# Substitutions in a helical minibinder against RusA

The target was the endodeoxyribonuclease RusA from an unclassified Ackermannviridae virus, possibly a single domain of it.

Target sequence: MITVDLPFRLPGANEYTNACRRNRFAGGKVKSDYTQAVALYFRGLPPVTEPVKIRFIWHERTRRRDKDNVAFGKKFILDGMQSAGFLPNDNNRWVVGFEDCFVYDGRDGVEIEIIEKMEE

Starting design: NKEESLEYLRRQMQKLIESHEERYRRLMEAAKSNEKSRKEALKELIEFLKSIVKVFKFMLQDYFEQEENQ

Co-folded model of the target and the binder:
């Protein structure tokens, strides 16, 4: 099991959609910036060689953002994992499932647990 | 609360620096070399530094955003 801890919040669905609607470059920059920031935490890790389950532990200060809005952030995490060369692809062959946990402990961030499905 | 949030920010900034110190050193050495790949090494160093700055920026944005959320 590999664990990565991101010390910043990811854009939610509403935040990303609003950036995209504001102008054609704002959405692309949000995507590029967050992909690059996430990739930094996965760059240099040995690439996965087996299908994975990914557990997200979302740390939020308040319950203001709906859980599905918060969990949209996995888009940038998956993009970053692929950009870093850690995850070959985010299709069904490589990602067997997700788990989302939400913790309201006065911090902003997300803990990411990568669980390889080991064959005998 | 505010003191715990600042300590968390400090710890994460320190971890970021420590976890990437060796990569920074290697990129600096490659960028200083007279090898044909110097331009590529410099480009990679610049992109690495940009990524570090983005992470710091996001952590700071989150910290200040919480202070402004009354």
């Amino acid at each position: 099991m590999i664990t990565v801890d991101l010390p910043f919040r990811l854009p939610g669905a509403n935040e990303y959609t609003n950036a995209c609607r504001r102008n054609r470059f704002a959405g692309g920059k949000v995507k590029s910036d967050y992909t690059q920031a996430v990739a930094l935490y996965f760059r240099g890790l040995p690439p996965v060689t087996e299908p994975v389950k990914i557990r997200f532990i979302w740390h939020e200060r308040t319950r203001r953002r709906d859980k599905d809005n918060v969990a949209f952030g996995k888009k940038f995490i998956l993009d970053g994992m692929q950009s870093a060369g850690f995850l070959p692809n985010d299709n069904n062959r490589w990602v067997v499932g997700f788990e989302d946990c939400f913790v309201y402990d006065g911090r902003d961030g997300v803990e990411i647990e990568i669980i390889e499905k080991m064959e005998e | 609360n505010k003191e715990e949030s600042l300590e968390y920010l400090r710890r994460q900034m320190q971890k970021l620096i420590e976890s990437h110190e060796e990569r920074y050193r290697r990129l600096m050495e490659a960028a200083k070399s007279n090898e044909k790949s110097r331009k590529e090494a410099l480009k990679e160093l610049i992109e690495f530094l940009k990524s570090i700055v983005k992470v710091f920026k996001f952590m700071l944005q989150d910290y200040f955003e919480q202070e402004e959320n009354q």

The 70-residue binder met the target with two helices. On helix 2, Phe48, Ser51 and Ile52 lay against target Leu40, while Val55 and Phe58 covered target Phe8, Ala37 and neighboring tyrosines. Binder Lys54, Asp62 and Gln66 made polar contacts with target Asp33, Arg9 and Arg61, respectively. Helix 1 reached target Pro7, Leu40 and Arg43.

All structures and effects described here came from computational prediction of the interface, not from measurement. Each mutant was compared with the baseline, the best design up to that point. Substitutions always refer to the binder.

## Mutant 1

Ile52Leu, Lys54Asn and Glu65Lys, all on helix 2, were together predicted to be harmless. Leu52 kept the contact with target Leu40. Asn54 still touched target Asp33 but gave up the salt bridge, while Lys65 paired with target Glu15 and approached the like-charged Arg9. Gains and losses may have canceled, and the starting design remained the baseline.

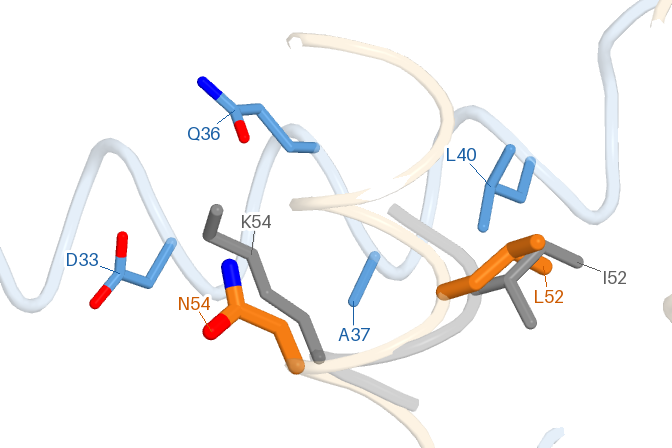
Lys54Asn and Ile52Leu near target Asp33, Gln36 and Leu40, with old side chains gray, new ones orange and target residues blue. Only one of the repeated predictions is pictured each time, with dashes for its possible hydrogen bonds; the text counts only contacts that most of the models share.

## Mutant 2

Tyr8Arg, His20Tyr, Phe58Leu and Met59Leu were strongly disfavored by the calculation. No reliable binding position emerged. The original residues had touched target Pro7, Leu40 and the surface around Phe8, so both helices were altered at once and no single cause could be identified.

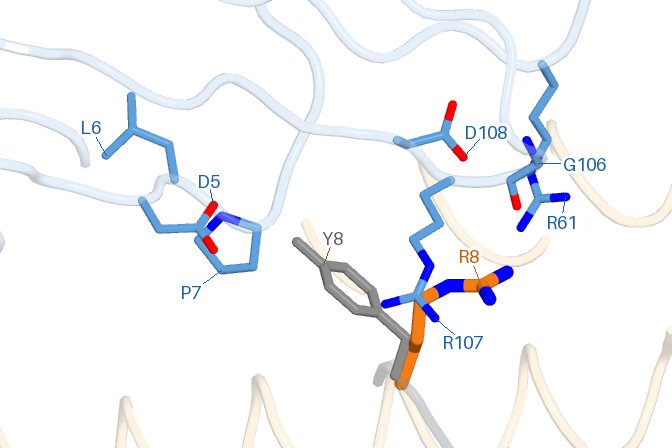
Tyr8Arg, overlaid on the baseline pose, near target Pro7 and Arg107.

## Mutant 3

With His20Tyr, Phe58Leu, Met59Leu and Gln66Ala, computed binding went down sharply. The placement was again uncertain. This mutant shared its first three substitutions with mutant 2, casting suspicion on that group. A bulkier ring beside target Leu40, or the loss of one beside Phe8, might have spoiled the fit.

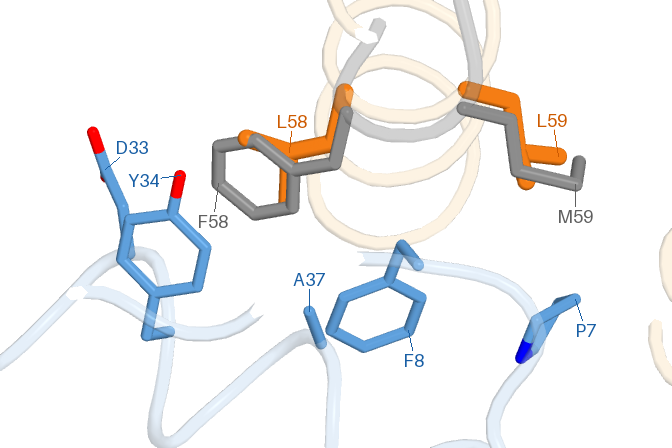
Phe58Leu and Met59Leu beside target Pro7, Phe8 and Tyr34.

## Mutant 4

Arg11Asp, Arg23Leu, Lys54Asp and Gln66Met gave what was expected to be a much weaker binder. It could not be placed with confidence. Asp54 would have put a negative charge where lysine had paired with target Asp33, so repulsion was plausible, though the accompanying substitutions could also have contributed.

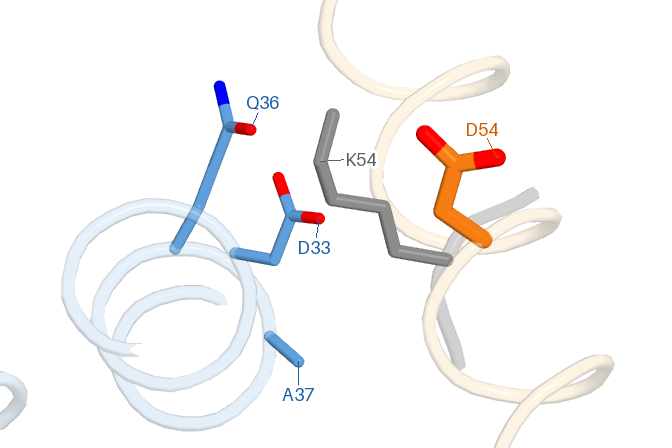
Lys54Asp, overlaid on the baseline pose, near target Asp33 and Gln36.

## Mutant 5

The pair Val55Ile and Asp62Ala was predicted to be very harmful, and the complex became ill-defined. Val55 had sat among target Phe8, Ala37 and Tyr41, where an extra carbon might not fit. Alanine could not reproduce the hydrogen bond from Asp62 to the backbone of target Arg9. Either change could have been responsible.

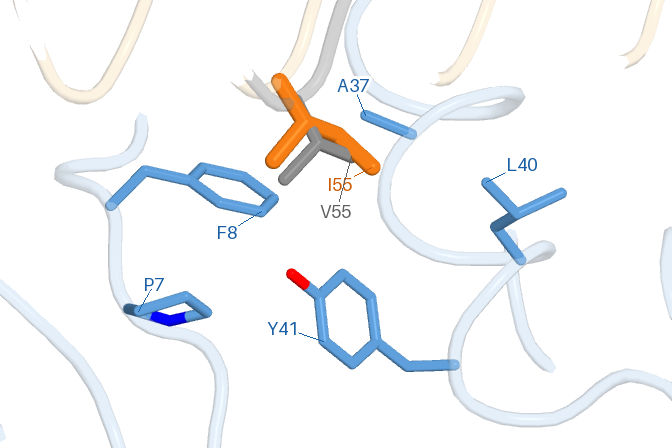
Val55Ile among target Phe8, Ala37 and Tyr41.

## Mutant 6

The calculation heavily disfavored Gln12Asn, Phe58Glu, Met59Ser and Gln66Asn, finding no dependable arrangement. Polar side chains replaced the hydrophobic pair that had covered target Pro7 and Phe8. Glu58 would also have been close to target Asp33, probably a poor setting for a carboxylate.

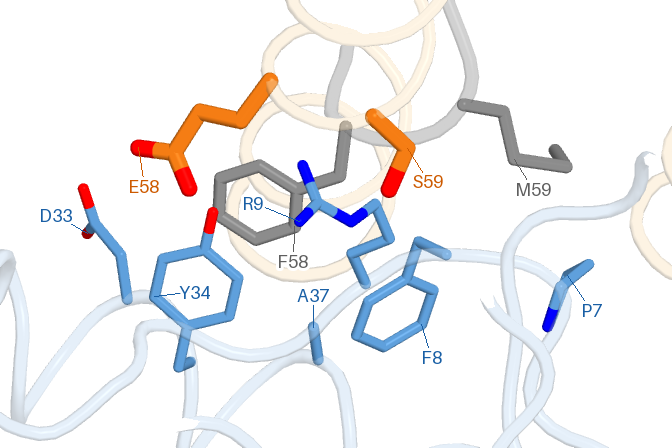
Phe58Glu and Met59Ser, overlaid on the baseline pose, near target Pro7, Phe8 and Asp33.

## Mutant 7

Phe58Gln, Asp62Tyr and Asn69Asp lowered computed binding greatly, leaving the binder's position unresolved. Gln58 offered less hydrophobic surface to target Phe8, and Tyr62 replaced the small hydrogen-bond acceptor at target Arg9 with a large ring. These seemed likelier causes than the change at Asn69, which had only grazed target Arg64.

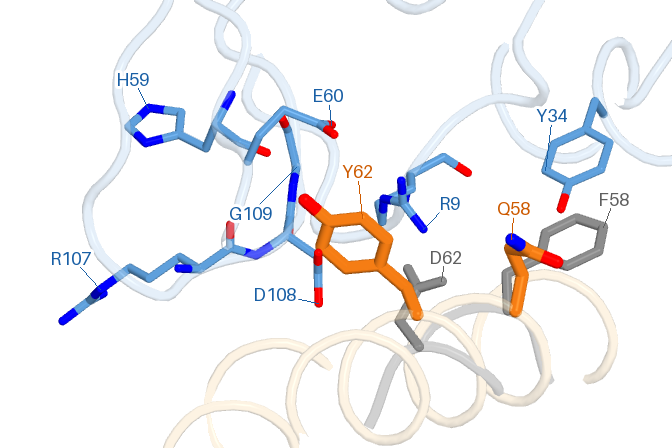
Asp62Tyr and Phe58Gln, overlaid on the baseline pose, near target Arg9, Tyr34 and Asp108.

## Mutant 8

Phe48Leu, Val55Met and Asp62Trp were predicted to be severely harmful. No trustworthy complex was obtained. As in mutant 5, Val55 was enlarged and Asp62 removed, so their effects remained entangled. Leu48 also offered target Leu40 a smaller side chain.

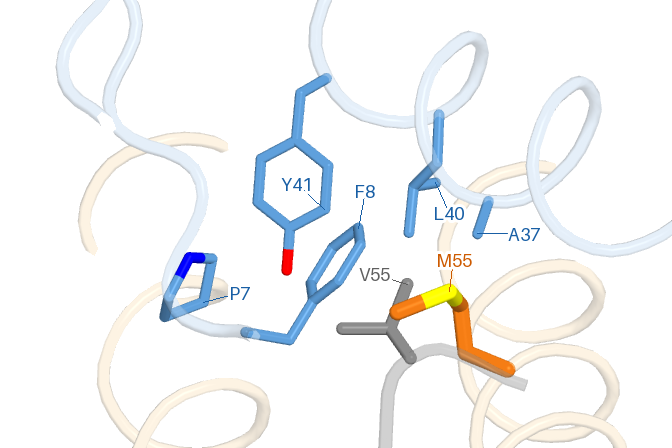
Val55Met among target Phe8, Ala37 and Tyr41.

## Mutant 9

Leu16Gln, Ser19Val and Arg23Lys, all on helix 1, were favored by the calculation. Leu16 had only brushed the target, whereas Gln16 rested against target Pro7 and hydrogen-bonded to Tyr41, whose hydroxyl suits an amide partner. Binder His20 also gained contact with Tyr41, although Gln12 drew away from Pro7. Val19 made no lasting contact, and Lys23 stayed near the like-charged target Arg43.

The new hydrogen bond was the likeliest explanation, though it was not tested alone. This mutant became the baseline.

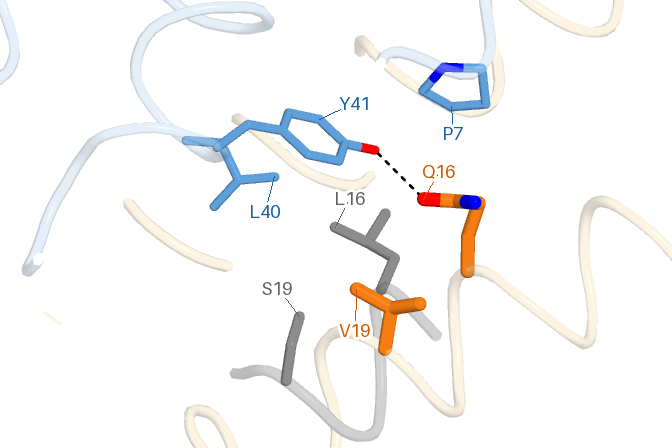
Leu16Gln and Ser19Val with target Pro7, Leu40 and Tyr41.

## Mutant 10

Computed binding went down with Ile52Ala, Lys54Ile and Phe58Ile. Ile54 still lay against target Asp33 and Gln36 but lost lysine's polar bonds to them. Ile58 kept target Phe8 and Tyr34 but no longer reached Asp33 or Ala37. Ala52, like the isoleucine in this baseline, scarcely met target Leu40, and binder His20 lost Tyr41. The smaller side chains together may have loosened the fit, and the baseline was kept.

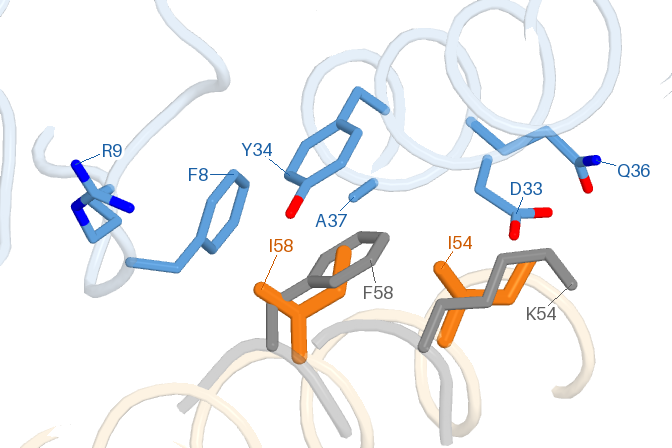
Phe58Ile and Lys54Ile near target Phe8, Asp33, Tyr34 and Gln36.

## Mutant 11

Computed binding went up with Tyr8Arg, Lys23Gly, Lys54Ile and Glu65Asp. Gly23 removed a positive charge beside target Arg43, which now packed against binder Leu27 and Phe48 and formed a salt bridge with binder Glu44. Ile54 again traded polar bonds for packing alone, Asp65 lost the salt bridge to target Arg9, and Arg8 hardly touched the target.

Relieving repulsion and making room around Arg43 may have outweighed those losses. All four substitutions entered the baseline.

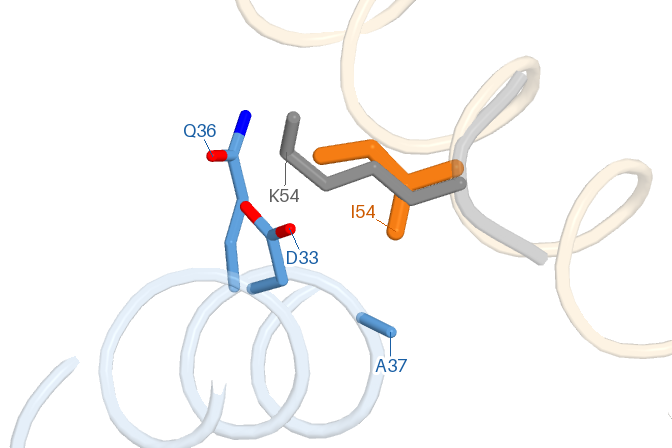
Lys54Ile beside target Asp33, Gln36 and Ala37.

## Mutant 12

Gln12Asp and Asn69Asp were predicted to be helpful. Near the binder's C-terminus, Asn69 had made no consistent contact, but Asp69 formed a salt bridge with target Arg64. Asp12 lost glutamine's faint contacts, and binder Lys57 gained a salt bridge with target Asp33. Better charge pairing probably explained the gain, and both substitutions were carried into the baseline.

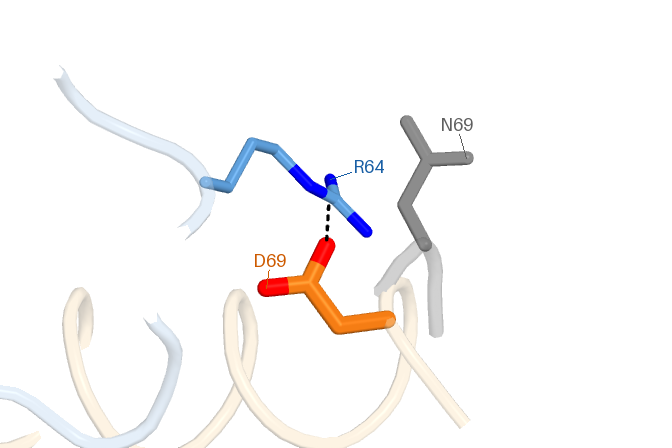
Asn69Asp near target Arg64, with the previous binder overlaid on the new pose.

## Mutant 13

A far weaker binder was expected from Glu47Leu, Phe48Trp, Ile52Leu and Met59Tyr. No convincing binding mode remained. Tryptophan might have crowded target Leu40 and Arg43, or tyrosine might have crowded Pro7. Ile52Leu was a less likely cause, having been tolerated in mutant 1.

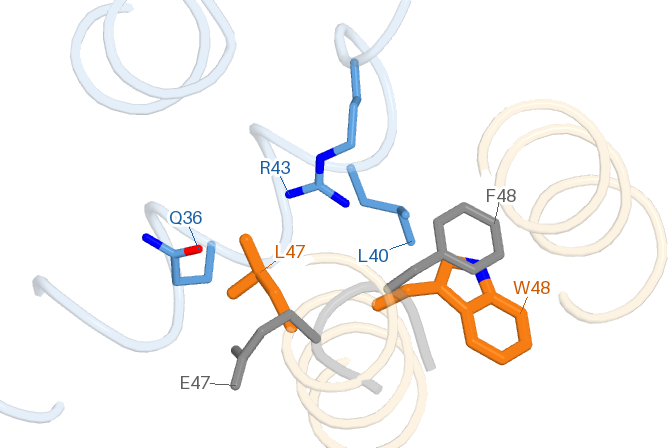
Phe48Trp and Glu47Leu near target Gln36, Leu40 and Arg43.

## Mutant 14

Gln16Asn, Phe48Ala and Gln66Ala were markedly disfavored by the calculation. The shorter Asn16 kept the hydrogen bond to target Tyr41 but lost its packing there and on Pro7. Ala48 left target Arg43 and barely reached Leu40, while Ala66 lost the hydrogen bond to target Arg61. Binder His20 also lost a hydrogen bond to Tyr41, and Leu27 lost Arg43, suggesting that this end of the interface had loosened.

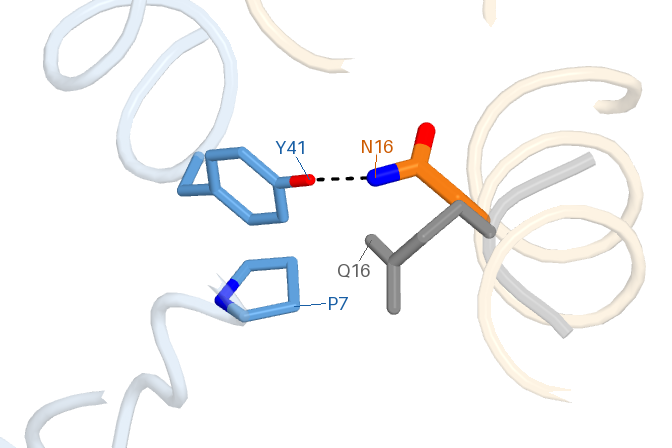
Gln16Asn beside target Pro7 and Tyr41.

## Mutant 15

Phe58Ile and Gln66Ala left computed binding about the same. Ile58 retained target Phe8 and Tyr34 but not Asp33 or Ala37, and binder Lys57 lost its salt bridge. Ala66 still touched target Arg61 without a hydrogen bond.

Neither the ring nor that bond seemed essential here, which pointed toward positions 16 and 48 in mutant 14. It also made Ile52Ala a suspect in mutant 10, although its own contacts explained little. The baseline did not change.

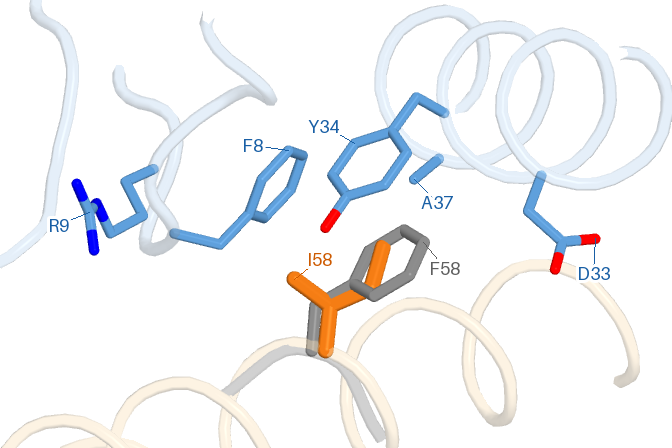
Phe58Ile near target Phe8, Asp33, Tyr34 and Ala37.

## Mutant 16

Met59Leu with Gln66Ala was predicted to be harmless. Leucine, a hydrophobic residue of similar size, took over methionine's contact with target Pro7. Ala66 again touched target Arg61, and binder Arg8 gained a hydrogen bond to the backbone of target Gly106. With no clear gain, the baseline stood.

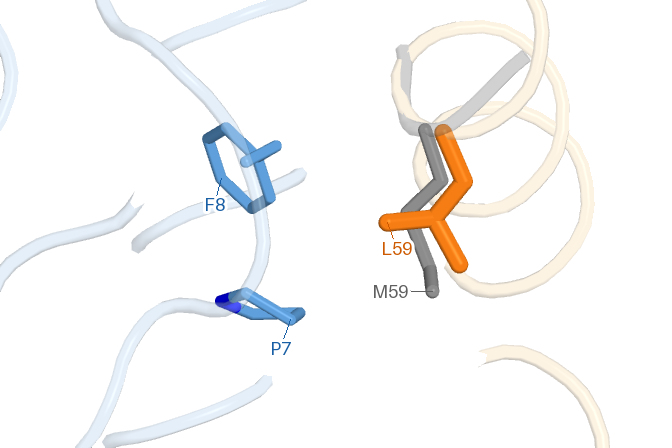
Met59Leu beside target Pro7 and Phe8.

## Mutant 17

His20Phe, Ser51Ala, Phe58Leu and Met59Leu sent computed binding steeply down. Phe20 kept target Leu40 but lost the packing and hydrogen bond with Tyr41, and Ala51 lost the hydrogen bond to target Gln36. Leu58 held only target Phe8 and Tyr34, while Leu59 stayed on Pro7. Binder Val19 now met Tyr41, but Leu27 and Phe48 lost Arg43, and Lys57 lost Asp33.

Mutants 15 and 16 had tolerated similar changes at 58 and 59, so the missing hydrogen bonds were the stronger suspects. Leu58 could not be cleared, however, because it was only ever tried alongside a His20 substitution.

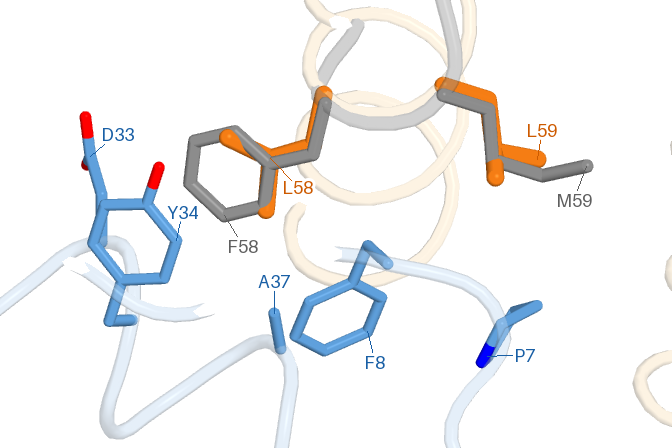
Phe58Leu and Met59Leu near target Pro7, Phe8, Tyr34 and Ala37.

## The final design and what the target favors

Mutant 12 was the best design overall, with a confidently modeled interface and far better predicted binding than the start. It carried Tyr8Arg, Gln12Asp, Leu16Gln, Ser19Val, Arg23Gly, Lys54Ile, Glu65Asp and Asn69Asp.

Final design: NKEESLERLRRDMQKQIEVHEEGYRRLMEAAKSNEKSRKEALKELIEFLKSIVIVFKFMLQDYFDQEEDQ

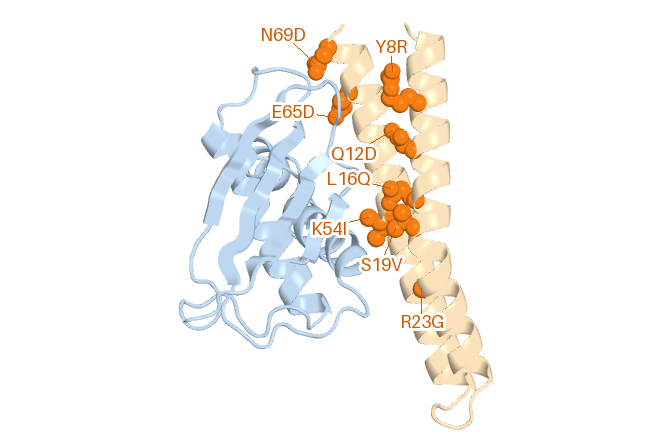
The final complex, with the target pale blue, the binder pale orange and side chains that differ from the start as orange spheres.

Substitutions were always tested in groups, so the preferences at single positions were inferences. The predictions favored hydrophobic side chains of the right size along helix 2: Phe48 and Ile52 on target Leu40, a small Val55 among target Phe8, Ala37 and Tyr41, phenylalanine or isoleucine at 58, and methionine or leucine at 59 over target Pro7.

Around this core, they favored hydrogen bonds from binder Gln16 and His20 to target Tyr41, from Ser51 to target Gln36, and from Asp62 to the backbone of target Arg9. At the edges, they favored an acidic residue at 69 facing target Arg64 and no positive charge at 23, beside target Arg43. The Lys54 salt bridge and the Gln66 hydrogen bond appeared dispensable.

The predictions argued against combinations that enlarged Val55, replaced Phe48, His20 or Asp62, put polar residues at 58 or 59, or set an acid opposite target Asp33.